# Editing a minibinder against a bacterial amidohydrolase

Target amidohydrolase: MHLIDTHQHLWNLQQFPYAWCAGIPALNRSFLPGDYAAAAAGTGITRTVFVECDVDEPHALAEAQHIQSLASVSPAIAGIVASGRPENENFRTHLEALAQLPKVRGFRRVLHTQPDELSAQSRFIEHVRLLPEFGLSFDLCVLARQLPQAIALVDACPHVSFILDHAGVPDVKGRAFDPWREHLRALAERPNVACKLSGLVAYAGPDWTVADLQPWVEHVIACFGWDRVAWGGDWPVCTLGASLARWVEATRELTAGASESERARLFHRNAERLYRLEVASS

Starting binder: MRALSREELRREFEEYKRRKPWLFGEFDDDDFDRIVEEYYEYVAETILAGGEIGPFPVFLKVRFYFF

This is the structural model for those sequences.
């Protein structure tokens, strides 16, 4: 069964400064399409959705433009989740510029390092409400403790399609199941929210097992159902805890008891729907 | 840049925490001891990779990163 990777990162340190790299030595180098192709070889991944790499605001449009150019020669890049700042007064102008890029399908504002009240600002909410006009979803990138703020944002934007990154970043290593368990269930009661099954291994430590992941994965699927979950690689960040191939194998094992239709929804059908990816020619 | 001493780390940590209190829950001296240990592991890993030690605020920030 083929996969779509809904959470691919690529960065070129010769093109854009990513100052956060200096704090993570293993990631403080360029990760290019050729590196991804090598990491994904033999996994069954056929298409990807690129996600912005916490790029600084002045480079947000240029990052998306760069990936759009890469997609012209690497057609496996099927969608782009672009960066920007809804809190800025010029955000509509930014969305208009993104609209010139055919592969841009979603938007992300990283919230997990920002004040909790950022997403409660009236300007932020008003600007997030613009996303459907531009055919864009919103990737929710929050800490587990910020899930209540994510719920409030979702409730203020009932016509926006939201996609929760990394299951809301549960503390798998620390086994801090609650209150994440209750908050995730509450968020999933909103019909306009989907969840990425991604990012669980990057911070799980090198000794994690499939059994360690099982309670978290089961809860995600129980909350969102098979129609509102999508697989993501989180490469190269996942390499802090696993190769991309090992993560693919782990998720295949964790879902081996599901029907073929359920696995197809998780691994590729939901990604096509959520990000409105072009239908592959046969 | 050179590695900071524990005393320099305490000063930098308290300044960073003052600027960005929302990143921290209840942090105590045991939490600070863990940050110091992780910092020197980061320093060693950076040197072994042939890299340059970055600013401590950048090191602290990425502890809260989940891409």
């Amino acid at each position: 069964m083929h996969l779509i990777d809904t959470h691919q990162h690529l960065w070129n340190l010769q093109q854009f400064p990513y100052a956060w790299c200096a704090g993570i030595p293993a990631l403080n180098r360029s990760f290019l399409p050729g590196d991804y192709a090598a990491a994904a070889a033999g996994t069954g991944i056929t298409r990807t959705v690129f996600v912005e790499c916490d790029v600084d605001e002045p480079h947000a449009l240029a990052e998306a433009q760069h990936i759009q150019s890469l997609a012209s020669v690497s057609p496996a890049i099927a969608g782009i989740v672009a960066s920007g700042r809804p809190e800025n007064e010029n955000f509509r102008t930014h969305l208009e510029a993104l609209a010139q890029l055919p592969k841009v399908r979603g938007f992300r504002r990283v919230l997990h390092t920002q004040p909790d009240e950022l997403s409660a600002q009236s300007r932020f909410i008003e600007h997030v409400r613009l996303l459907p006009e531009f055919g864009l979803s919103f990737d929710l990138c929050v800490l587990a403790r910020q899930l209540p703020q994510a719920i409030a944002l979702v409730d203020a934007c009932p016509h926006v399609s939201f996609i929760l990154d990394h299951a809301g970043v549960p503390d798998v290593k620390g086994r801090a199941f609650d209150p994440w368990r209750e908050h995730l269930r509450a968020l999933a009661e909103r019909p306009n929210v989907a969840c990425k099954l991604s990012g669980l291994v990057a911070y799980a430590g090198p000794d994690w097992t499939v059994a360690d992941l099982q309670p978290w994965v089961e809860h995600v699927i129980a909350c969102f159902g098979w129609d509102r979950v999508a697989w993501g690689g989180d490469w190269p960040v996942c390499t802090l805890g696993a190769s991309l191939a090992r993560w693919v194998e782990a998720t295949r094992e964790l879902t081996a008891g599901a029907s073929e239709s359920e696995r197809a929804r998780l691994f590729h059908r939901n990604a096509e729907r959520l990000y409105r990816l072009e239908v592959a020619s046969s | 840049m050179r590695a900071l001493s524990r005393e320099e780390l305490r000063r930098e940590f308290e300044e960073y925490k003052r600027r960005k209190p929302w990143l921290f829950g209840e942090f105590d001296d045991d939490d600070f001891d863990r940050i110091v240990e992780e910092y020197y592991e980061y320093v060693a890993e950076t040197i072994l990779a042939g890299g340059e030690i970055g600013p401590f605020p950048v090191f602290l920030k990425v502890r809260f990163y989940f891409f």

All structures and binding changes here are computed, not measured in a laboratory.

## Y42K+F67L

The binder's Tyr42 hydrogen-bonds to the target's Ala22 backbone and rests against Gly23 and Pro25. Its terminal Phe67 meets target His9, Trp20 and Val237. Is Y42K+F67L predicted to bind more poorly than the parent sequence, the best design so far?

Yes, and it cannot be placed reliably. Losing either aromatic ring could be responsible.

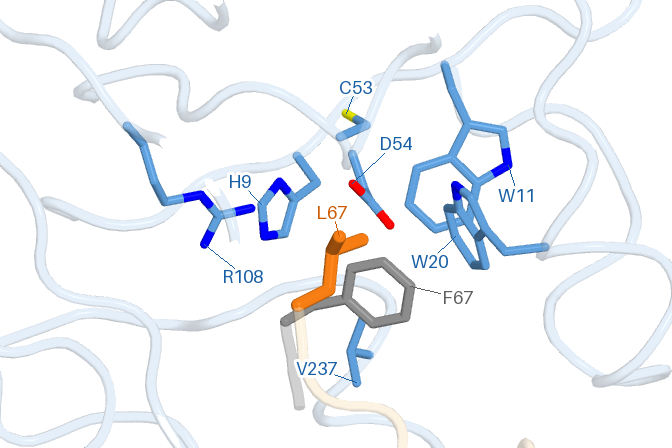
F67L near target His9, Trp20 and Val237, with the old side chain gray, the new one orange and target residues blue. Dashes in these pictures mark polar contacts in a single prediction; a bond that most other predictions lack is treated as absent in the text.

## Y42E+F64Y+Y65F+F67L

Besides Tyr42 and Phe67, this design changes Phe64, whose backbone bonds to target His112, and Tyr65, which hydrogen-bonds to target Asp54. Does the predicted fit improve?

No, it worsens, leaving no dependable pose. The same two rings are gone again, although any of the edits could contribute.

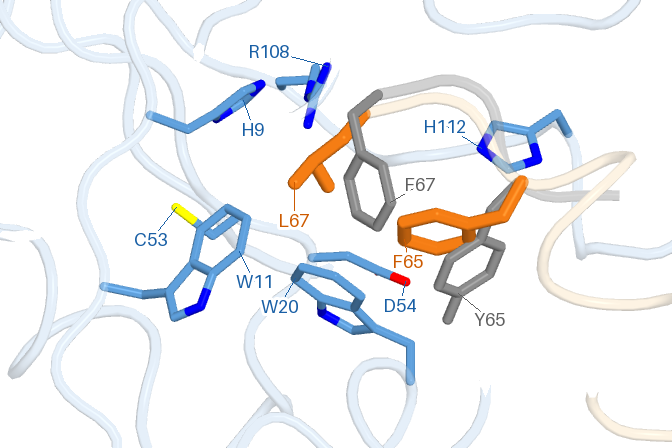
F67L and Y65F near target Trp20, Asp54 and His112.

## T46N+K61R+F64M+F66W

Binder Thr46 grazes target Pro25, and Lys61 grazes target Asp54 and Thr113. Binder Phe64 and Phe66 make backbone bonds to target His112, with Phe66 lying against Leu143, Val169 and Tyr203. Is predicted binding lower or higher?

Lower, with an uncertain placement. Tryptophan may be too bulky at position 66.

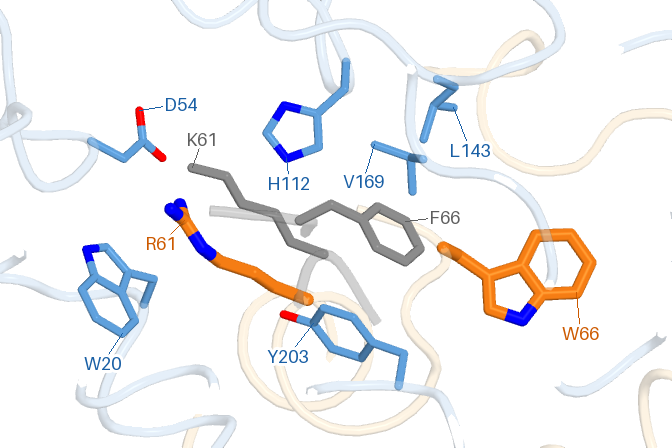
F66W and K61R, overlaid on the parent pose, near target Asp54, Leu143 and Tyr203.

## G51L+F66V

The binder's loop residue Gly51 has no consistent partner, while Phe66 leans on target Leu143, Val169 and Tyr203. Is the predicted effect enhancing, neutral or detrimental?

Strongly enhancing, and this becomes the parent sequence. Leu51 reaches target Pro25 and Asn28. Val66 keeps the backbone bond to target His112 and nestles against His112, His166 and Val169. Added hydrophobic contact and an easier fit for the tail are both plausible, but neither edit is tested alone.

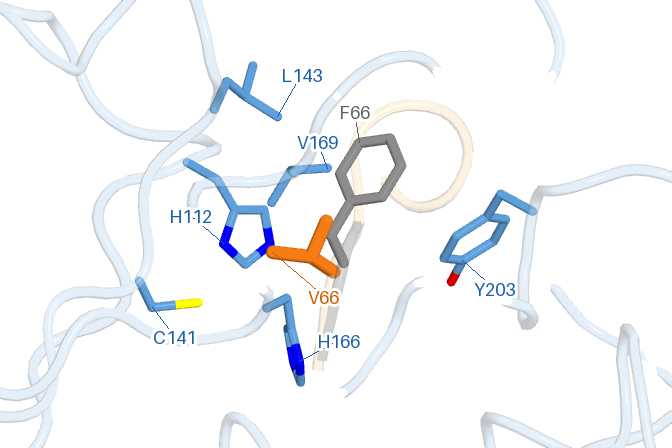
F66V near target His112, His166 and Val169.

## E45R+L51F+F64Y+Y65F

Binder Glu45 and Leu51 both touch target Pro25. Phe64 now only brushes the target, while Tyr65 contacts target Trp20, Asp54 and Thr113. Is this design a poorer binder in the prediction?

Yes, much poorer, and no trustworthy pose emerges. Reversing a charge and enlarging a side chain beside target Pro25 may disrupt that patch.

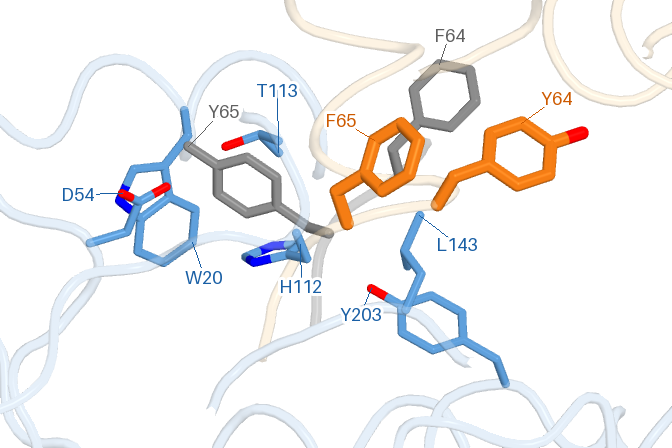
Y65F and F64Y near target Trp20, Asp54 and Thr113.

## Y16N+K20Y+V62S+Y65F

Binder Tyr16 and Lys20 make no lasting target contact. Val62 sits against target Trp20, Gly23 and Ile24, and Tyr65 hydrogen-bonds to target Asp54. Does the modelled interface improve?

Yes, greatly, making this the parent sequence. Asn16 and Tyr20 still lack steady partners, but Ser62 gains a hydrogen bond to the target's Gly23 backbone. Phe65 gives up target Asp54 and meets Ile24, while binder Phe67 picks up Asp54 and Val66 loses target His166. The new bond and a more hydrophobic ring may both help, though Y65F has also appeared in losing designs.

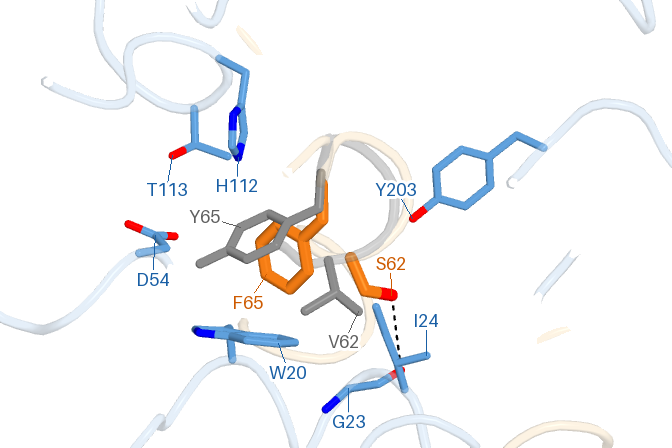
Y65F and V62S near target Trp20, Gly23 and Ile24.

## F65T+F67T

Binder Phe65 lies against target Trp20, Ile24 and Thr113. Phe67 touches target His9, Trp20, Asp54 and Val237, and its backbone bonds to His7, His9, Arg108 and His166. Is expected binding lower or higher with two threonines?

Lower. Thr65 loses target Thr113, and Thr67 loses Asp54, Val237 and the His166 bond. Although binder Val66 regains target His166, threonines probably fill too little of the space the rings occupied.

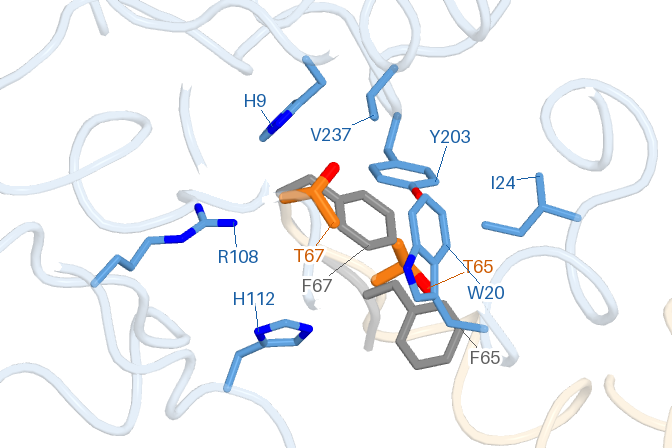
F67T and F65T near target His9, Trp20 and Val237.

## W22E+L51W+S62R+F67H

Binder Trp22 bonds to the target's Thr113 backbone and covers Gln114 and Pro115. Leu51, Ser62 and Phe67 engage target Pro25, Gly23 and His9, respectively. Do these edits enhance predicted affinity, leave it alone or harm it?

They harm it severely, and the binder finds no convincing position. With so many contact sites altered together, the cause is unresolved.

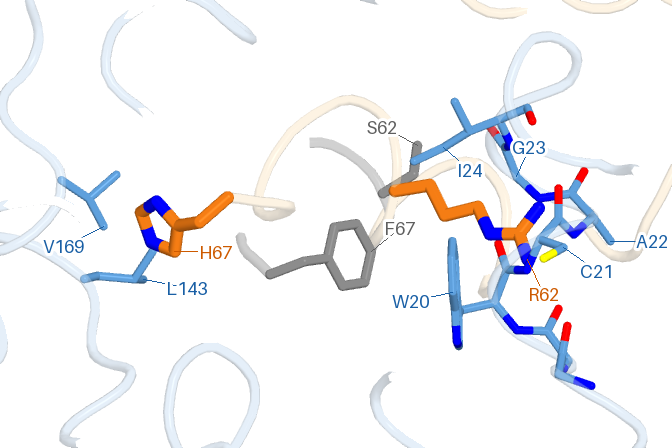
F67H and S62R, overlaid on the parent pose, near target Trp20, Gly23 and Ile24.

## E45A+L51R+F64A+F65V

Binder Glu45 and Leu51 share target Pro25, Phe64 skims target His112, and Phe65 meets target Trp20, Ile24 and Thr113. Is this variant predicted to bind less well?

Yes, far less well. Ala45 keeps target Pro25 and Ala64 remains peripheral, but Arg51 loses Pro25 and Val65 retains only its backbone bond to target Tyr203. Binder Arg63 gains a bond to target Gly23, while Tyr42 loses its bond to target Ala22 and Val58 leaves target Trp20. Thinner hydrophobic packing is a likely cause.

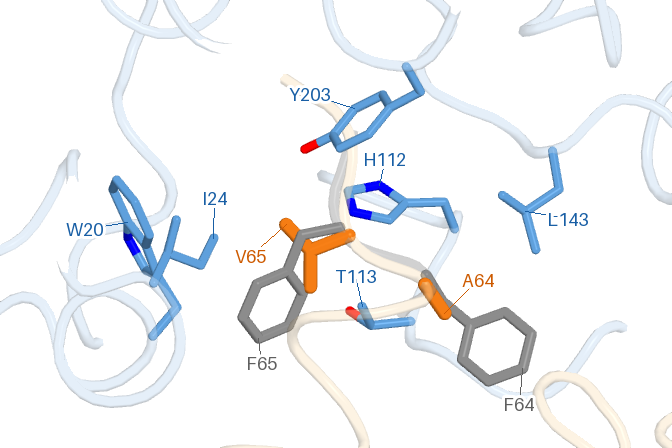
F65V and F64A near target Trp20, Ile24 and Thr113.

## Y42Q+F64L+F65I+V66P

Binder Tyr42 bonds to target Ala22, Phe64 makes only light contact, Phe65 adjoins target Trp20, and the Val66 backbone bonds to target His112. Does computed complementarity improve?

No, it falls sharply, with no reliable pose. Losing the rings at 42 and 65 could cost packing, and proline may constrain the tail.

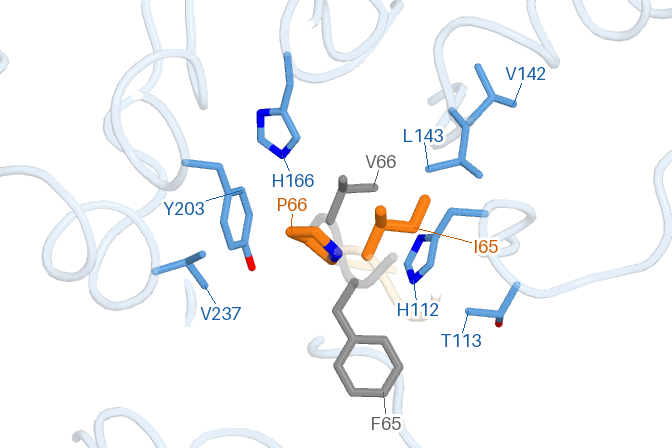
V66P and F65I, overlaid on the parent pose, near target His112, Thr113 and Tyr203.

## L23I+L51F

Binder Leu23 rests on target Thr113, and Leu51 spans target Pro25 and Asn28. Is predicted binding lower or higher after these hydrophobic swaps?

Much lower. Ile23 still touches target Thr113, while Phe51 keeps Asn28 but loses Pro25. Shape may matter at 51, although this modest contact change does not fully explain so large a drop.

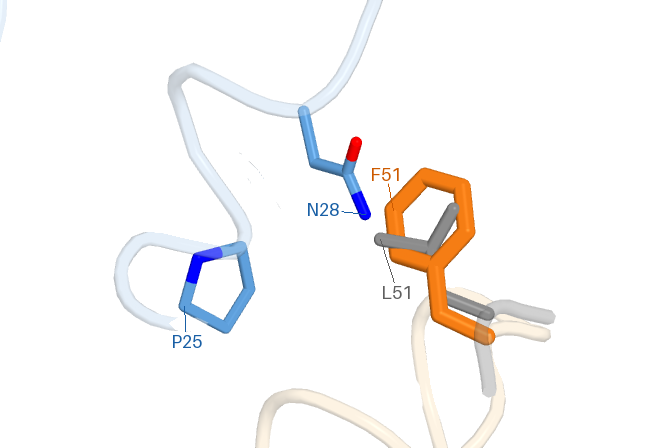
L51F near target Pro25 and Asn28.

## Y42V+E45F+S62Y+F67H

Binder Tyr42 and Glu45 flank target Pro25, Ser62 bonds to target Gly23, and Phe67 contacts target His9 and Trp20. How would you classify the predicted effect?

It is strongly detrimental, and the placement becomes uncertain. Valine cannot make Tyr42's side-chain hydrogen bond, and tyrosine may crowd position 62, among other possible causes.

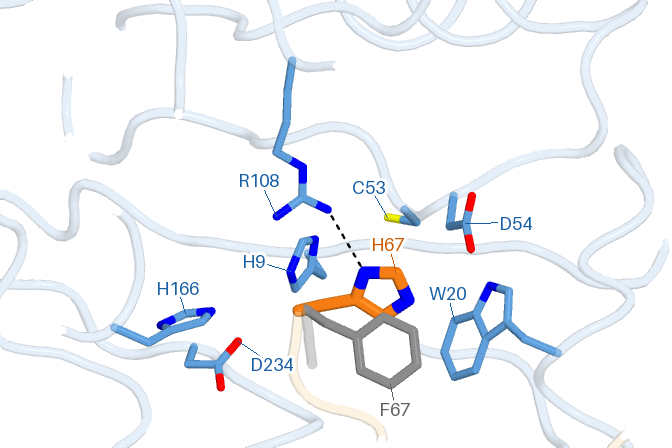
F67H near target His9, Trp20 and Asp54.

## A49E+V58L+F65Y+V66P

Binder Ala49 has no regular partner. Val58 touches target Trp20 and Ala22, Phe65 touches Trp20, Ile24 and Thr113, and Val66 touches His112 and Val169. Is this design expected to be a poorer binder?

Yes, by a wide margin. Glu49 gains nothing, Leu58 shifts to target Ala19, and Tyr65 moves to target His112 and Leu143. Pro66 keeps a backbone bond to target His112 and meets Val169 and Tyr203. The departure of both 58 and 65 from target Trp20 may explain the loss.

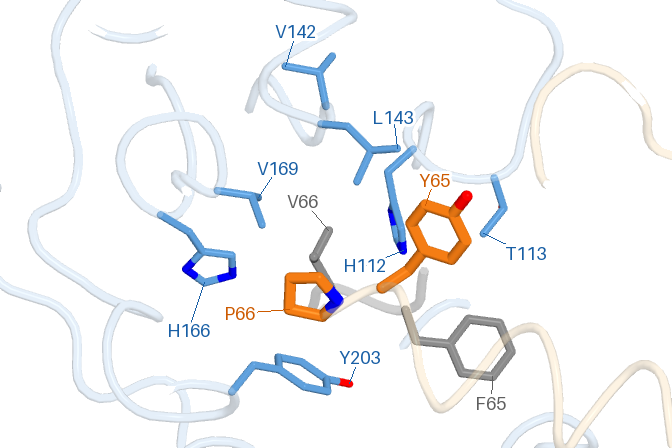
F65Y and V66P near target His112, Leu143 and Tyr203.

## L23A+S62P

Binder Leu23 contacts target Thr113, and Ser62, in the third helix, bonds to the target's Gly23 backbone. Does the predicted fit get better?

No, it gets far worse, without a credible pose. Alanine offers less contact surface, while proline lacks serine's hydroxyl and may distort the helix.

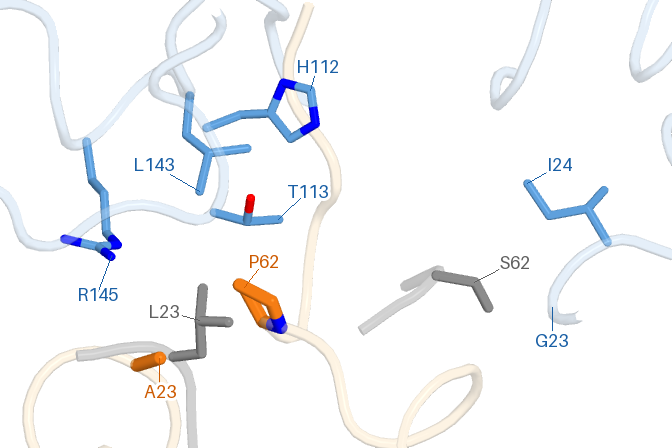
S62P and L23A, overlaid on the parent pose, near target Gly23, Ile24 and Thr113.

## V58D+F67R

Binder Val58 and Phe67 both touch target Trp20, and Phe67 also borders the acidic Asp54. Is modelled binding lower or higher with these charges added?

Far lower. Asp58 only skims the target. Arg67 forms a salt bridge with target Asp54 and a hydrogen bond to His112, but loses Trp20 and the His166 bond. Binder Phe65 also loses target Thr113. The new polar contacts apparently cannot repay the lost packing.

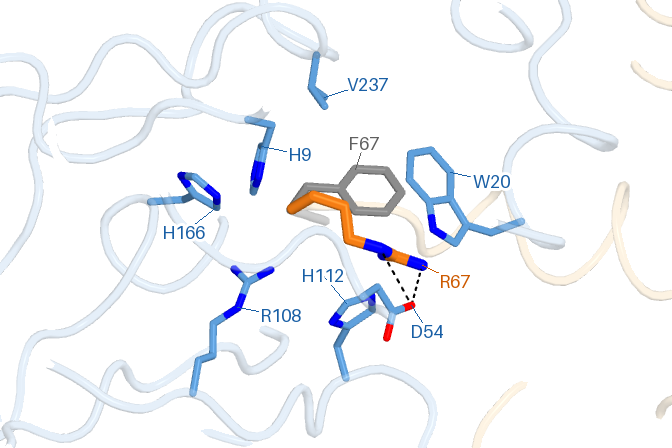
F67R near target Trp20, Asp54 and His112.

## V66L+F67R

Binder Val66 sits against target His112 and Val169, while the Phe67 backbone bonds to target His7, His9, Arg108 and His166. Is the computed effect enhancing, neutral or detrimental?

Detrimental. Leu66 adds target Cys141, and Arg67 pairs with target Asp54 while keeping Trp20. Binder Phe64 gains a backbone bond to target His112, and Phe65 trades target Thr113 for Leu27 and Tyr203. Yet the bond to target His166 disappears again, suggesting that the terminus is less well seated despite the added contacts.

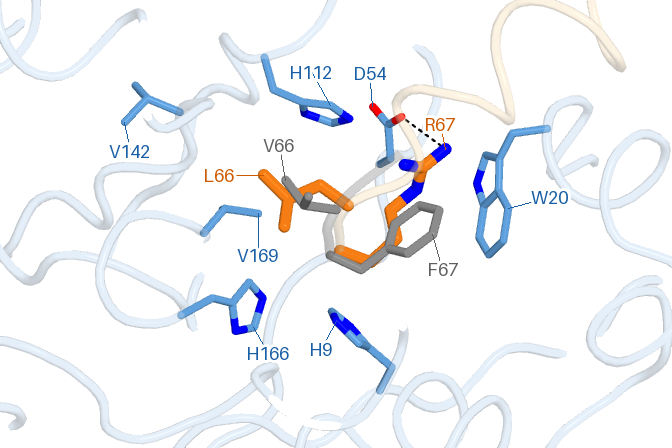
F67R and V66L near target Asp54, His112 and His166.

## What this target wants

The best design carries Y16N+K20Y+G51L+V62S+Y65F+F66V and is predicted to bind far better than the start, with a confidently modelled interface.

Final binder: MRALSREELRREFEENKRRYPWLFGEFDDDDFDRIVEEYYEYVAETILAGLEIGPFPVFLKSRFFVF

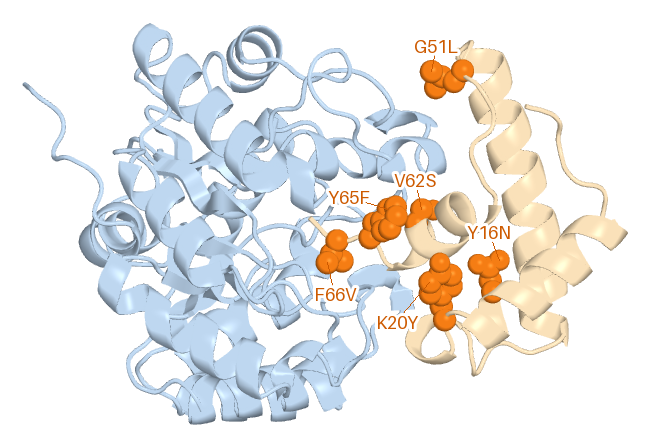
The final complex, with the target pale blue, the binder pale orange and side chains that differ from the start as orange spheres.

The predictions favor a hydrophobic tail whose backbone bonds to the target. Phe65 covers target Trp20 and Ile24, compact Val66 fits beside target His112, and Phe67 seats the terminus among target His7, His9, Arg108 and His166.

Along the target's stretch from Trp20 to Asn28, they favor aromatic Tyr42, aliphatic Leu51 and Val58, and small, hydrogen-bonding Ser62, with Glu45 retained beside target Pro25. Binder Trp22 and Leu23 supply hydrophobic contact around target Thr113 to Pro115.

The predictions disfavor designs that replace Phe67, even for a salt bridge, shrink position 65, put aromatics or arginine at 51, enlarge 62, or introduce proline at 62 or 66. Since every design combines edits, these preferences at individual positions remain inferences.